The starting design, a nanobody, sat across a helix and a neighbouring strand of its target, a BolA family transcriptional regulator from Alphaproteobacteria. Every structure and binding outcome here came from computation, not experiment.

Target sequence: MPQLTDRLSRIHELLTEAFQPVELEITDDSAKHAGHAGARPEGETHYSVRIISAAFEGLSRVQIQRSVMLALQQEFDTGLHALALKANAPKS

Starting nanobody: QLQLVESGGGLVQPGGSLRLSCEASGFILEVPWDYWYRQAPGKQRELVAFITAGGKINYADSVKGRFTISRDNAKNTVYLQMNSLRPEDTAIYYCAKGIHSGRRIRQYWGKGTPVTVSS

Computed backbone of the complex, before any changes:
């Protein structure tokens, strides 16, 4: 059974609290990277995130990436290896 | 297929109260994340309140102290109690659920219920 405290759920909570997004989709891509650099037998290493938030309005791509990485710092410290990020402000 | 239906919207005077309900039709095995959003005419949709699967609750600053989100898992229903309503609370209110499905968390949306606060 999926755990509510798994990395997928923690990333969702961290990004929701930090950015209050109007769209958020998170995918665990760890199985696609088995046997590659950064992969671990227990998985939970590679994720894709698509996020749309008003918090990103007026920010550069570098600023958005930094803010997302900061929000997920504890996950990177504990085994999150790679994040494919698609982050935008809402269209007006 | 999971479907969400909001109810409880309508016309109310400033200072009044409304209770919105979000009833899920369909089978949900896990406790979801629950959200209320709103979208006023000409504005972007904004997150109003959410409650995590673990029961943690958060509110937008604009509604804090006036709105209360709650969950009744036995009825598969989420509520938004809206007190001390103001004209700026006028919007279409949407409920949403985030559901863990193995490798993904997916978000499902209701169709919305209109709320008008006017004298």
């Amino acid at each position: 059974m999926p755990q509510l405290t798994d990395r997928l759920s923690r990333i969702h909570e961290l990004l929701t609290e930090a950015f209050q997004p109007v769209e958020l989709e998170i995918t665990d891509d760890s199985a696609k990277h088995a046997g590659h650099a950064g992969a671990r037998p227990e998985g939970e290493t590679h994720y894709s995130v698509r996020i749309i938030s008003a918090a990103f309005e007026g920010l550069s791509r570098v600023q958005i990436q930094r803010s997302v990485m900061l929000a997920l710092q504890q996950e990177f410290d504990t085994g999150l290896h790679a994040l494919a990020l698609k982050a935008n402000a809402p269209k007006s | 297929q999971l479907q969400l239906v909001e109810s409880g919207g309508g016309l109310v005077q400033p200072g009044g109260s409304l209770r919105l309900s979000c009833e899920a039709s369909g089978f949900i095995l896990e406790v979801p994340w629950d959200y209320w959003y709103r979208q006023a005419p000409g504005k972007q949709r904004e997150l109003v309140a959410f409650i995590t699967a673990g029961g943690k609750i958060n509110y937008a600053d604009s509604v804090k102290g006036r709105f209360t989100i709650s969950r009744d898992n036995a009825k598969n229903t989420v509520y938004l109690q809206m007190n001390s309503l103001r004209p700026e609370d006028t919007a279409i209110y949407y409920c949403a659920k985030g559901i863990h499905s193995g490798r993904r968390i997916r978000q499902y949306w209701g169709k919305g219920t209109p709320v008008t606060v006017s004298s």

Numbering runs sequentially along each chain, and residues are the nanobody's unless marked as the target's. CDR1 and CDR2 covered the target helix bearing H12, E13, T16 and E17. CDR3 paired its backbone with the target strand at I26 and D28, while the framework rested on target Q20, P21 and V22.

The first trial made H100->R in CDR3, where histidine had hydrogen-bonded to target D6 and touched target L8. In silico, affinity improved, and the variant became the working design. Arginine formed a salt bridge with target D6 and a hydrogen bond to target S9 while still touching L8, so its charge and reach probably both helped.

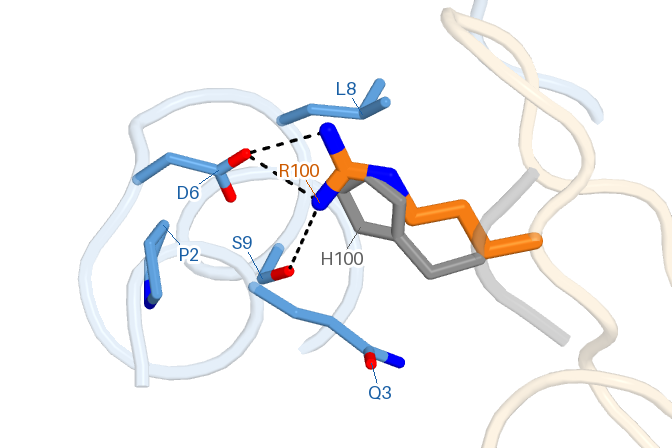
H100->R near target D6, L8 and S9, with the old side chain gray, the new one orange and target residues blue. In every panel, a dashed line is a polar contact in that particular model; the text follows the consensus of the predictions, so the two can differ.

Next came Q107->K, at a CDR3 glutamine that hydrogen-bonded to the backbone of target L24. The variant was predicted to bind about as strongly as the working design and was not kept. Lysine bonded to the backbone of target P21 instead, apparently an even trade.

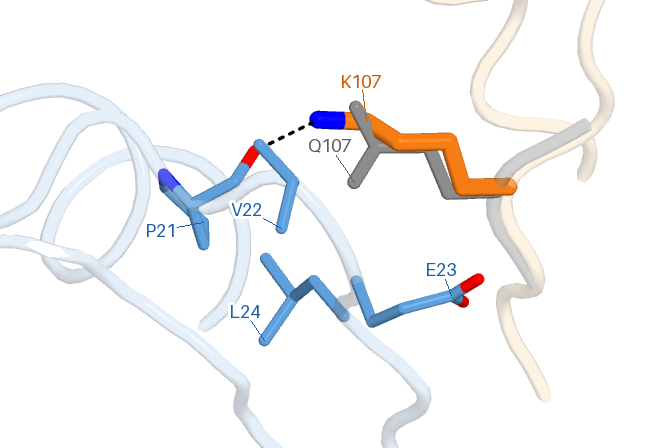
Q107->K beside target P21 through L24.

In CDR1, E30->H replaced a glutamate that lay against target Q3 and hydrogen-bonded to it. Modelled binding was essentially unchanged, so E30 stayed. Histidine kept the contact without the bond, suggesting that the bond mattered little.

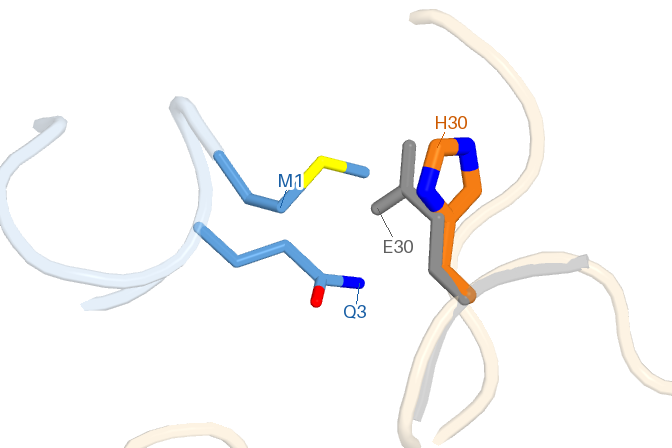
E30->H near target M1 and Q3.

W33->R and R100->L were tried together. W33, in CDR1, had covered target S9, H12 and E13, and R100 had bridged to target D6. Computed affinity fell sharply, and the pair was dropped. No reliable pose emerged; losing the aromatic surface, the salt bridge or both could have been responsible.

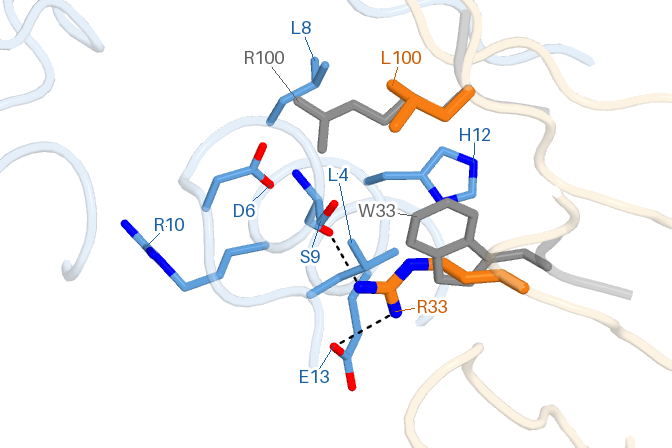
W33->R and R100->L with target D6, L8, S9, H12 and E13.

K56->R changed a CDR2 lysine that formed a salt bridge with target E17. This variant was predicted to bind more strongly and was carried forward. Arginine engaged target E13 as well as E17, plausibly because its broad guanidinium group could span glutamates a helical turn apart.

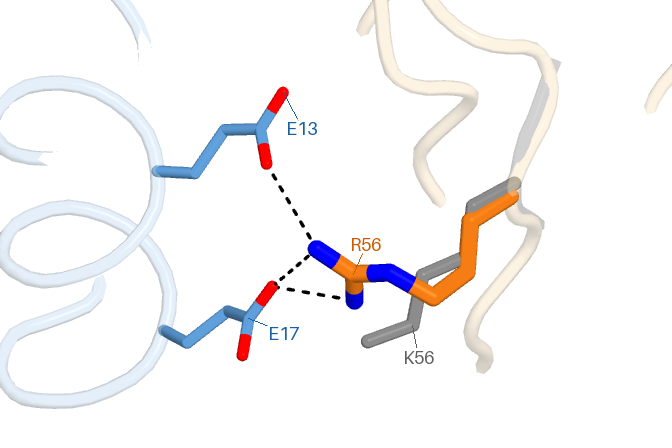
K56->R beside target E13 and E17.

The next trial combined P32->L, at a CDR1 proline with no lasting target contact, and Q107->K, where the backbone paired with target L24. With both introduced, predicted binding weakened, and neither was kept. Leucine grazed target S9 and H12, lysine added a bond to the target P21 backbone, and W33 shifted, losing its hydrogen bond to target E13. This trial could not separate the edits' effects.

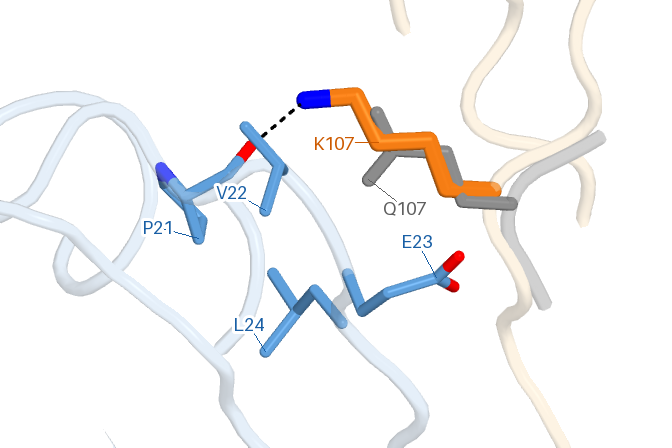
Q107->K with target P21, V22, E23 and L24.

F50->Y came with R106->P. F50, in CDR2, had leaned on target E17, and R106, in CDR3, had formed a salt bridge with target E25. In silico, affinity declined steeply, and the working design stood. There was no dependable pose, but proline lacks both a charge and a backbone NH and may have distorted the pairing with the target strand. The tyrosine could also have contributed.

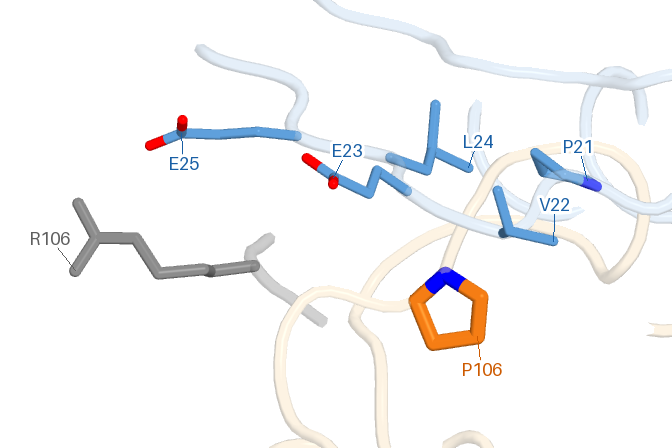
R106->P laid onto the earlier design's pose, beside target P21 through E25.

W33->E and R103->I altered the tryptophan on the target helix and a CDR3 residue whose backbone bonded to target D28. The variant was predicted to bind far less strongly and was discarded. Isoleucine preserved that bond and touched target T27, whereas glutamate put a negative charge beside target E13. Repulsion and the missing ring seemed the likelier causes, though neither edit was isolated.

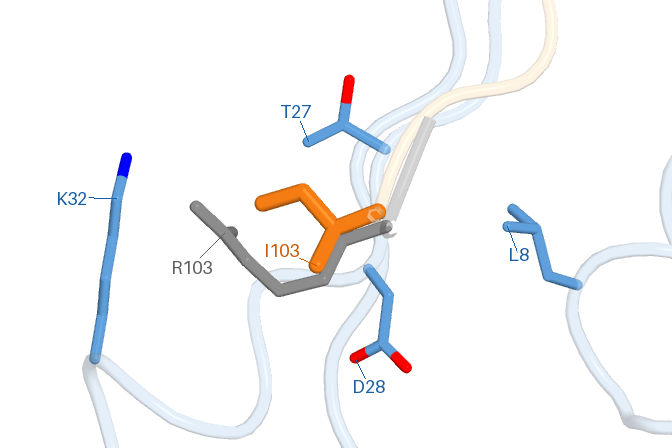
R103->I near target L8, T27, D28 and K32.

Q107->K was then tried alone on the working design that now carried R56, with Q107 backbone-paired to target L24. Computed binding weakened, so glutamine stayed. Lysine reached the backbone of target P21, but the L24 pairing disappeared. The contacts did not explain why a similar trade had been neutral earlier.

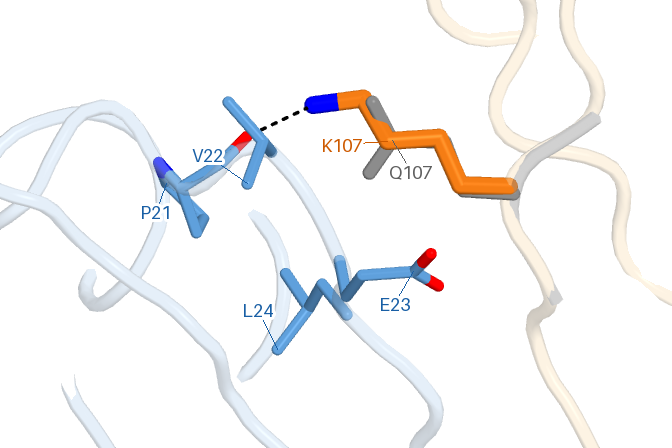
Q107->K alongside target P21 through L24.

R56->K was paired with R104->S. R56 had bridged target E13 and E17, while R104, in CDR3, had bridged to target E25 and hydrogen-bonded to target T27. Predicted affinity declined, and both arginines were retained. Lysine made no steady contact and serine kept only the bond to target T27, so lost charge pairing at either site was the likely cost.

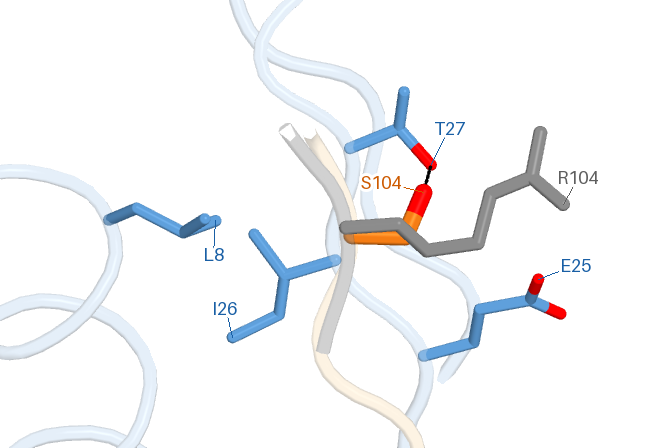
R104->S near target E25, I26 and T27.

G98->D gave a side chain to a CDR3 glycine that had only brushed target H12. The variant bound far less strongly in the model and was set aside. Aspartate lay against target H12 and hydrogen-bonded to it, but W33 lost its contact with target S9 and its bond to target E13. In these surroundings, the new bond may have come at the expense of the neighbouring fit.

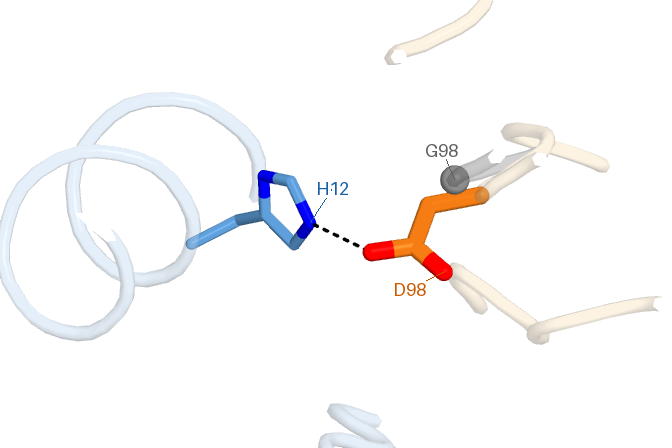
G98->D beside target H12.

I105->R replaced a CDR3 isoleucine that nestled against target L8 and H12 and paired its backbone with target I26. The edit greatly weakened predicted binding and was rejected. No convincing pose was found; a long, charged side chain presumably suited this partly hydrophobic spot poorly.

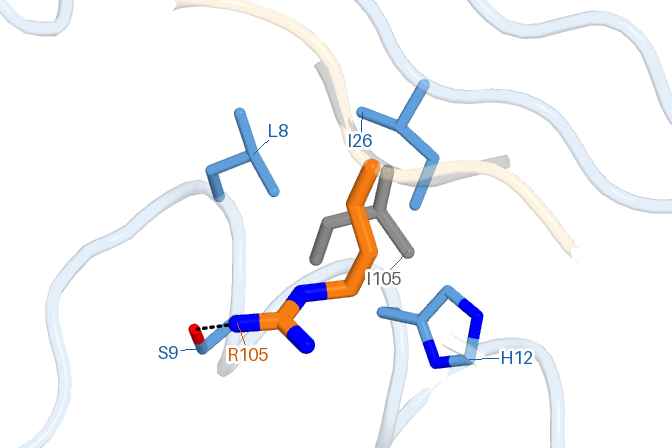
I105->R among target L8, S9, H12 and I26.

R100->I removed the arginine engaging target D6, L8 and S9. Computed affinity dropped far below that of the working design, which stayed in place. The pose was unresolved, but isoleucine could supply neither the salt bridge nor the side-chain hydrogen bond, a likely reason.

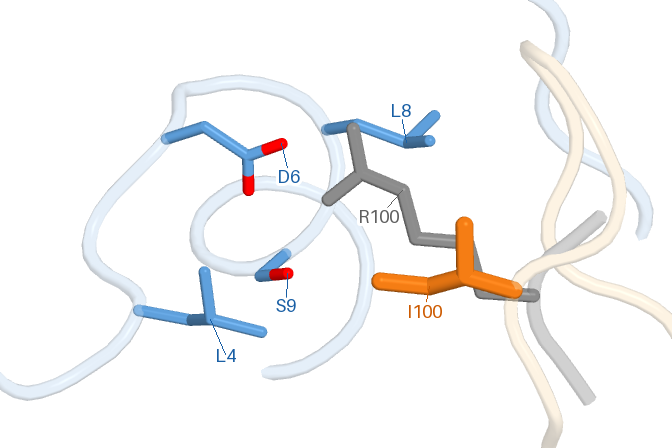
R100->I near target L4, D6, L8 and S9.

P32->L and G98->D were then combined, at the proline without steady contacts and the glycine that skimmed target H12. The variant was predicted to bind more strongly and became the working design. Both new side chains pressed against target H12, with aspartate hydrogen-bonding to it. W33 spread onto target T16 and E17 while keeping its bond to target E13, which it had lost in the earlier trials containing either edit. The edits therefore appeared to cooperate, perhaps because leucine completed the packing around the histidine.

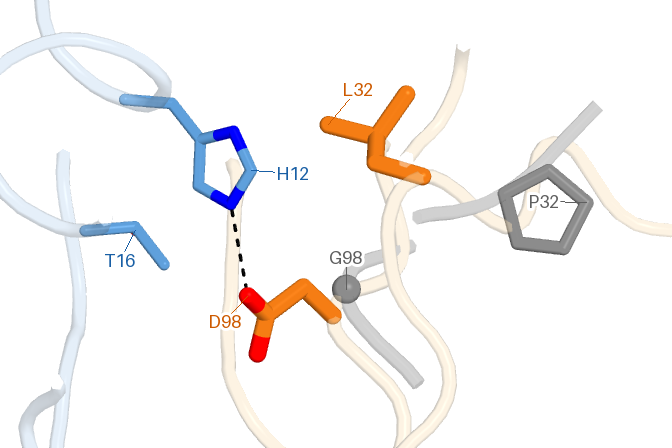
G98->D and P32->L with target H12 and T16.

On this background, R100->L again replaced the arginine contacting target D6, L8 and S9. Modelled binding weakened, and arginine was kept. Leucine made only glancing contact with target L8, suggesting once more that hydrophobic bulk could not replace the polar interactions.

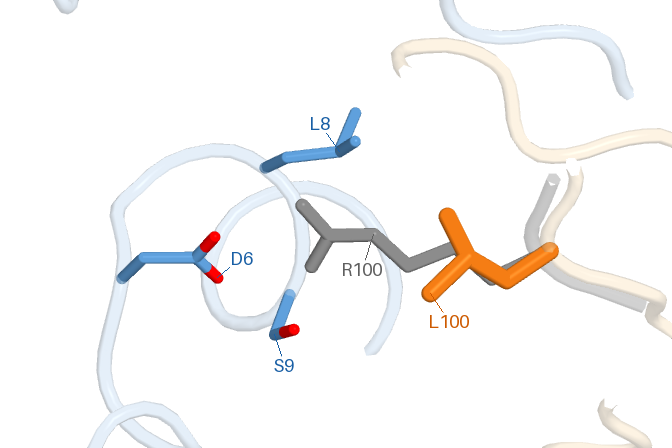
R100->L near target D6, L8 and S9.

I105->S put a small polar residue where isoleucine had rested on target L8 and H12. In silico, affinity fell heavily, and the edit was dropped. No trustworthy pose remained. Since serine and arginine both fared badly, the common cause was probably loss of well-fitted hydrophobic packing.

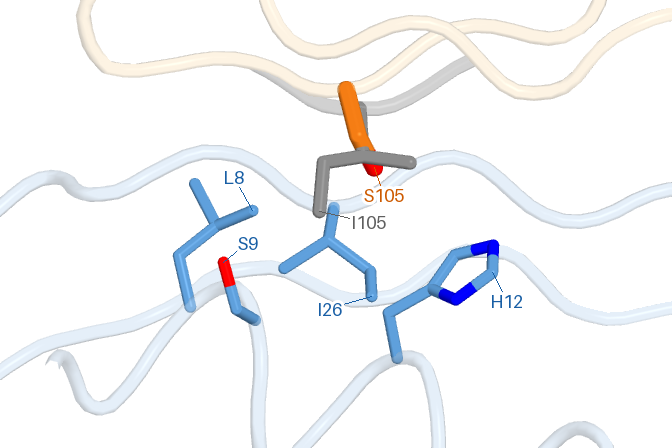
I105->S among target L8, S9, H12 and I26.

R106->E reversed the charge of an arginine that by now only grazed target L24 and E25. The variant was predicted to bind less strongly and was not adopted. Glutamate sat close to target E25, so repulsion probably mattered even where direct contact had been slight.

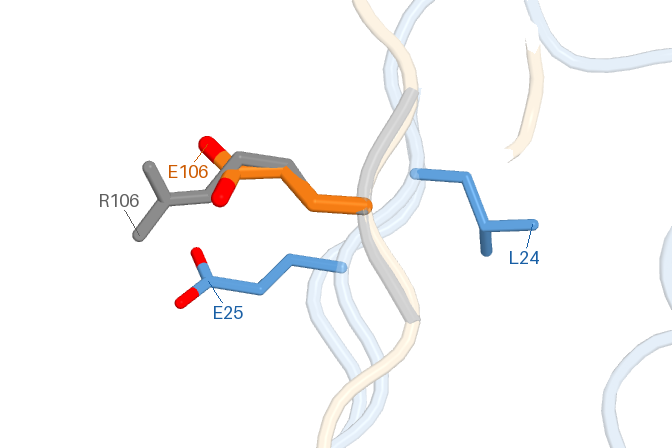
R106->E beside target L24 and E25.

I105->P changed the residue that lay on target L8 and H12 and bonded to the backbone of target I26. Predicted binding was much weaker, so isoleucine stayed. No pose could be assigned with confidence, but proline cannot donate a backbone hydrogen bond and may have spoiled both strand pairing and packing.

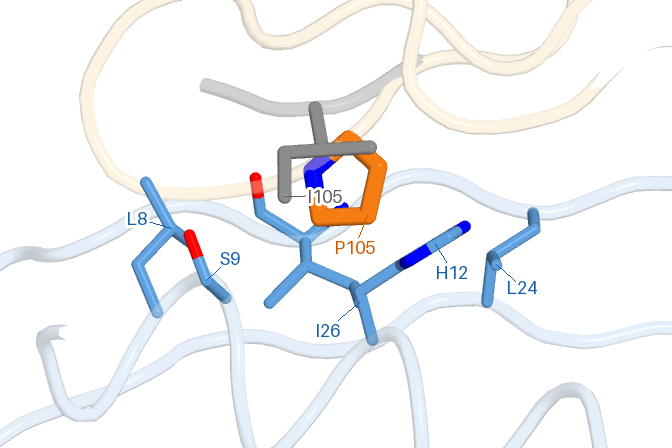
I105->P laid onto the earlier design's pose, near target L8, H12 and I26.

The best design overall carried H100->R, K56->R, P32->L and G98->D. It had a confidently modelled interface and was predicted to bind far better than the start.

Final nanobody: QLQLVESGGGLVQPGGSLRLSCEASGFILEVLWDYWYRQAPGKQRELVAFITAGGRINYADSVKGRFTISRDNAKNTVYLQMNSLRPEDTAIYYCAKDIRSGRRIRQYWGKGTPVTVSS

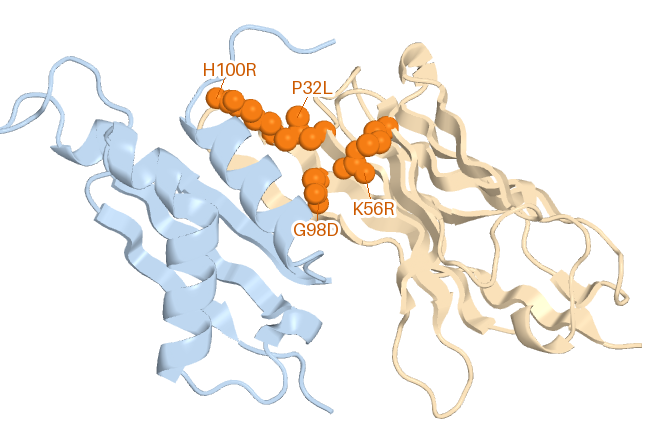
The whole final complex, with the target pale blue, the nanobody pale orange and side chains that differ from the start as orange spheres.

For this target, the predictions favor a binder that pairs its CDR3 backbone with target L24, I26 and D28, seats a hydrophobic I105 against target L8 and H12, and lays an aromatic W33 along the helix. Around that core they favor arginines facing acidic residues: R100 at target D6, R56 at target E17 and sometimes E13, and R104 and R106 near target E25. Target H12 was best served by L32 and D98 together, and lysine offered no gain over glutamine at 107. The predictions argue against D98 without L32, acidic side chains beside target E13 or E25, aliphatic residues at 100, polar or charged residues at 105, and proline in the strand-pairing stretch.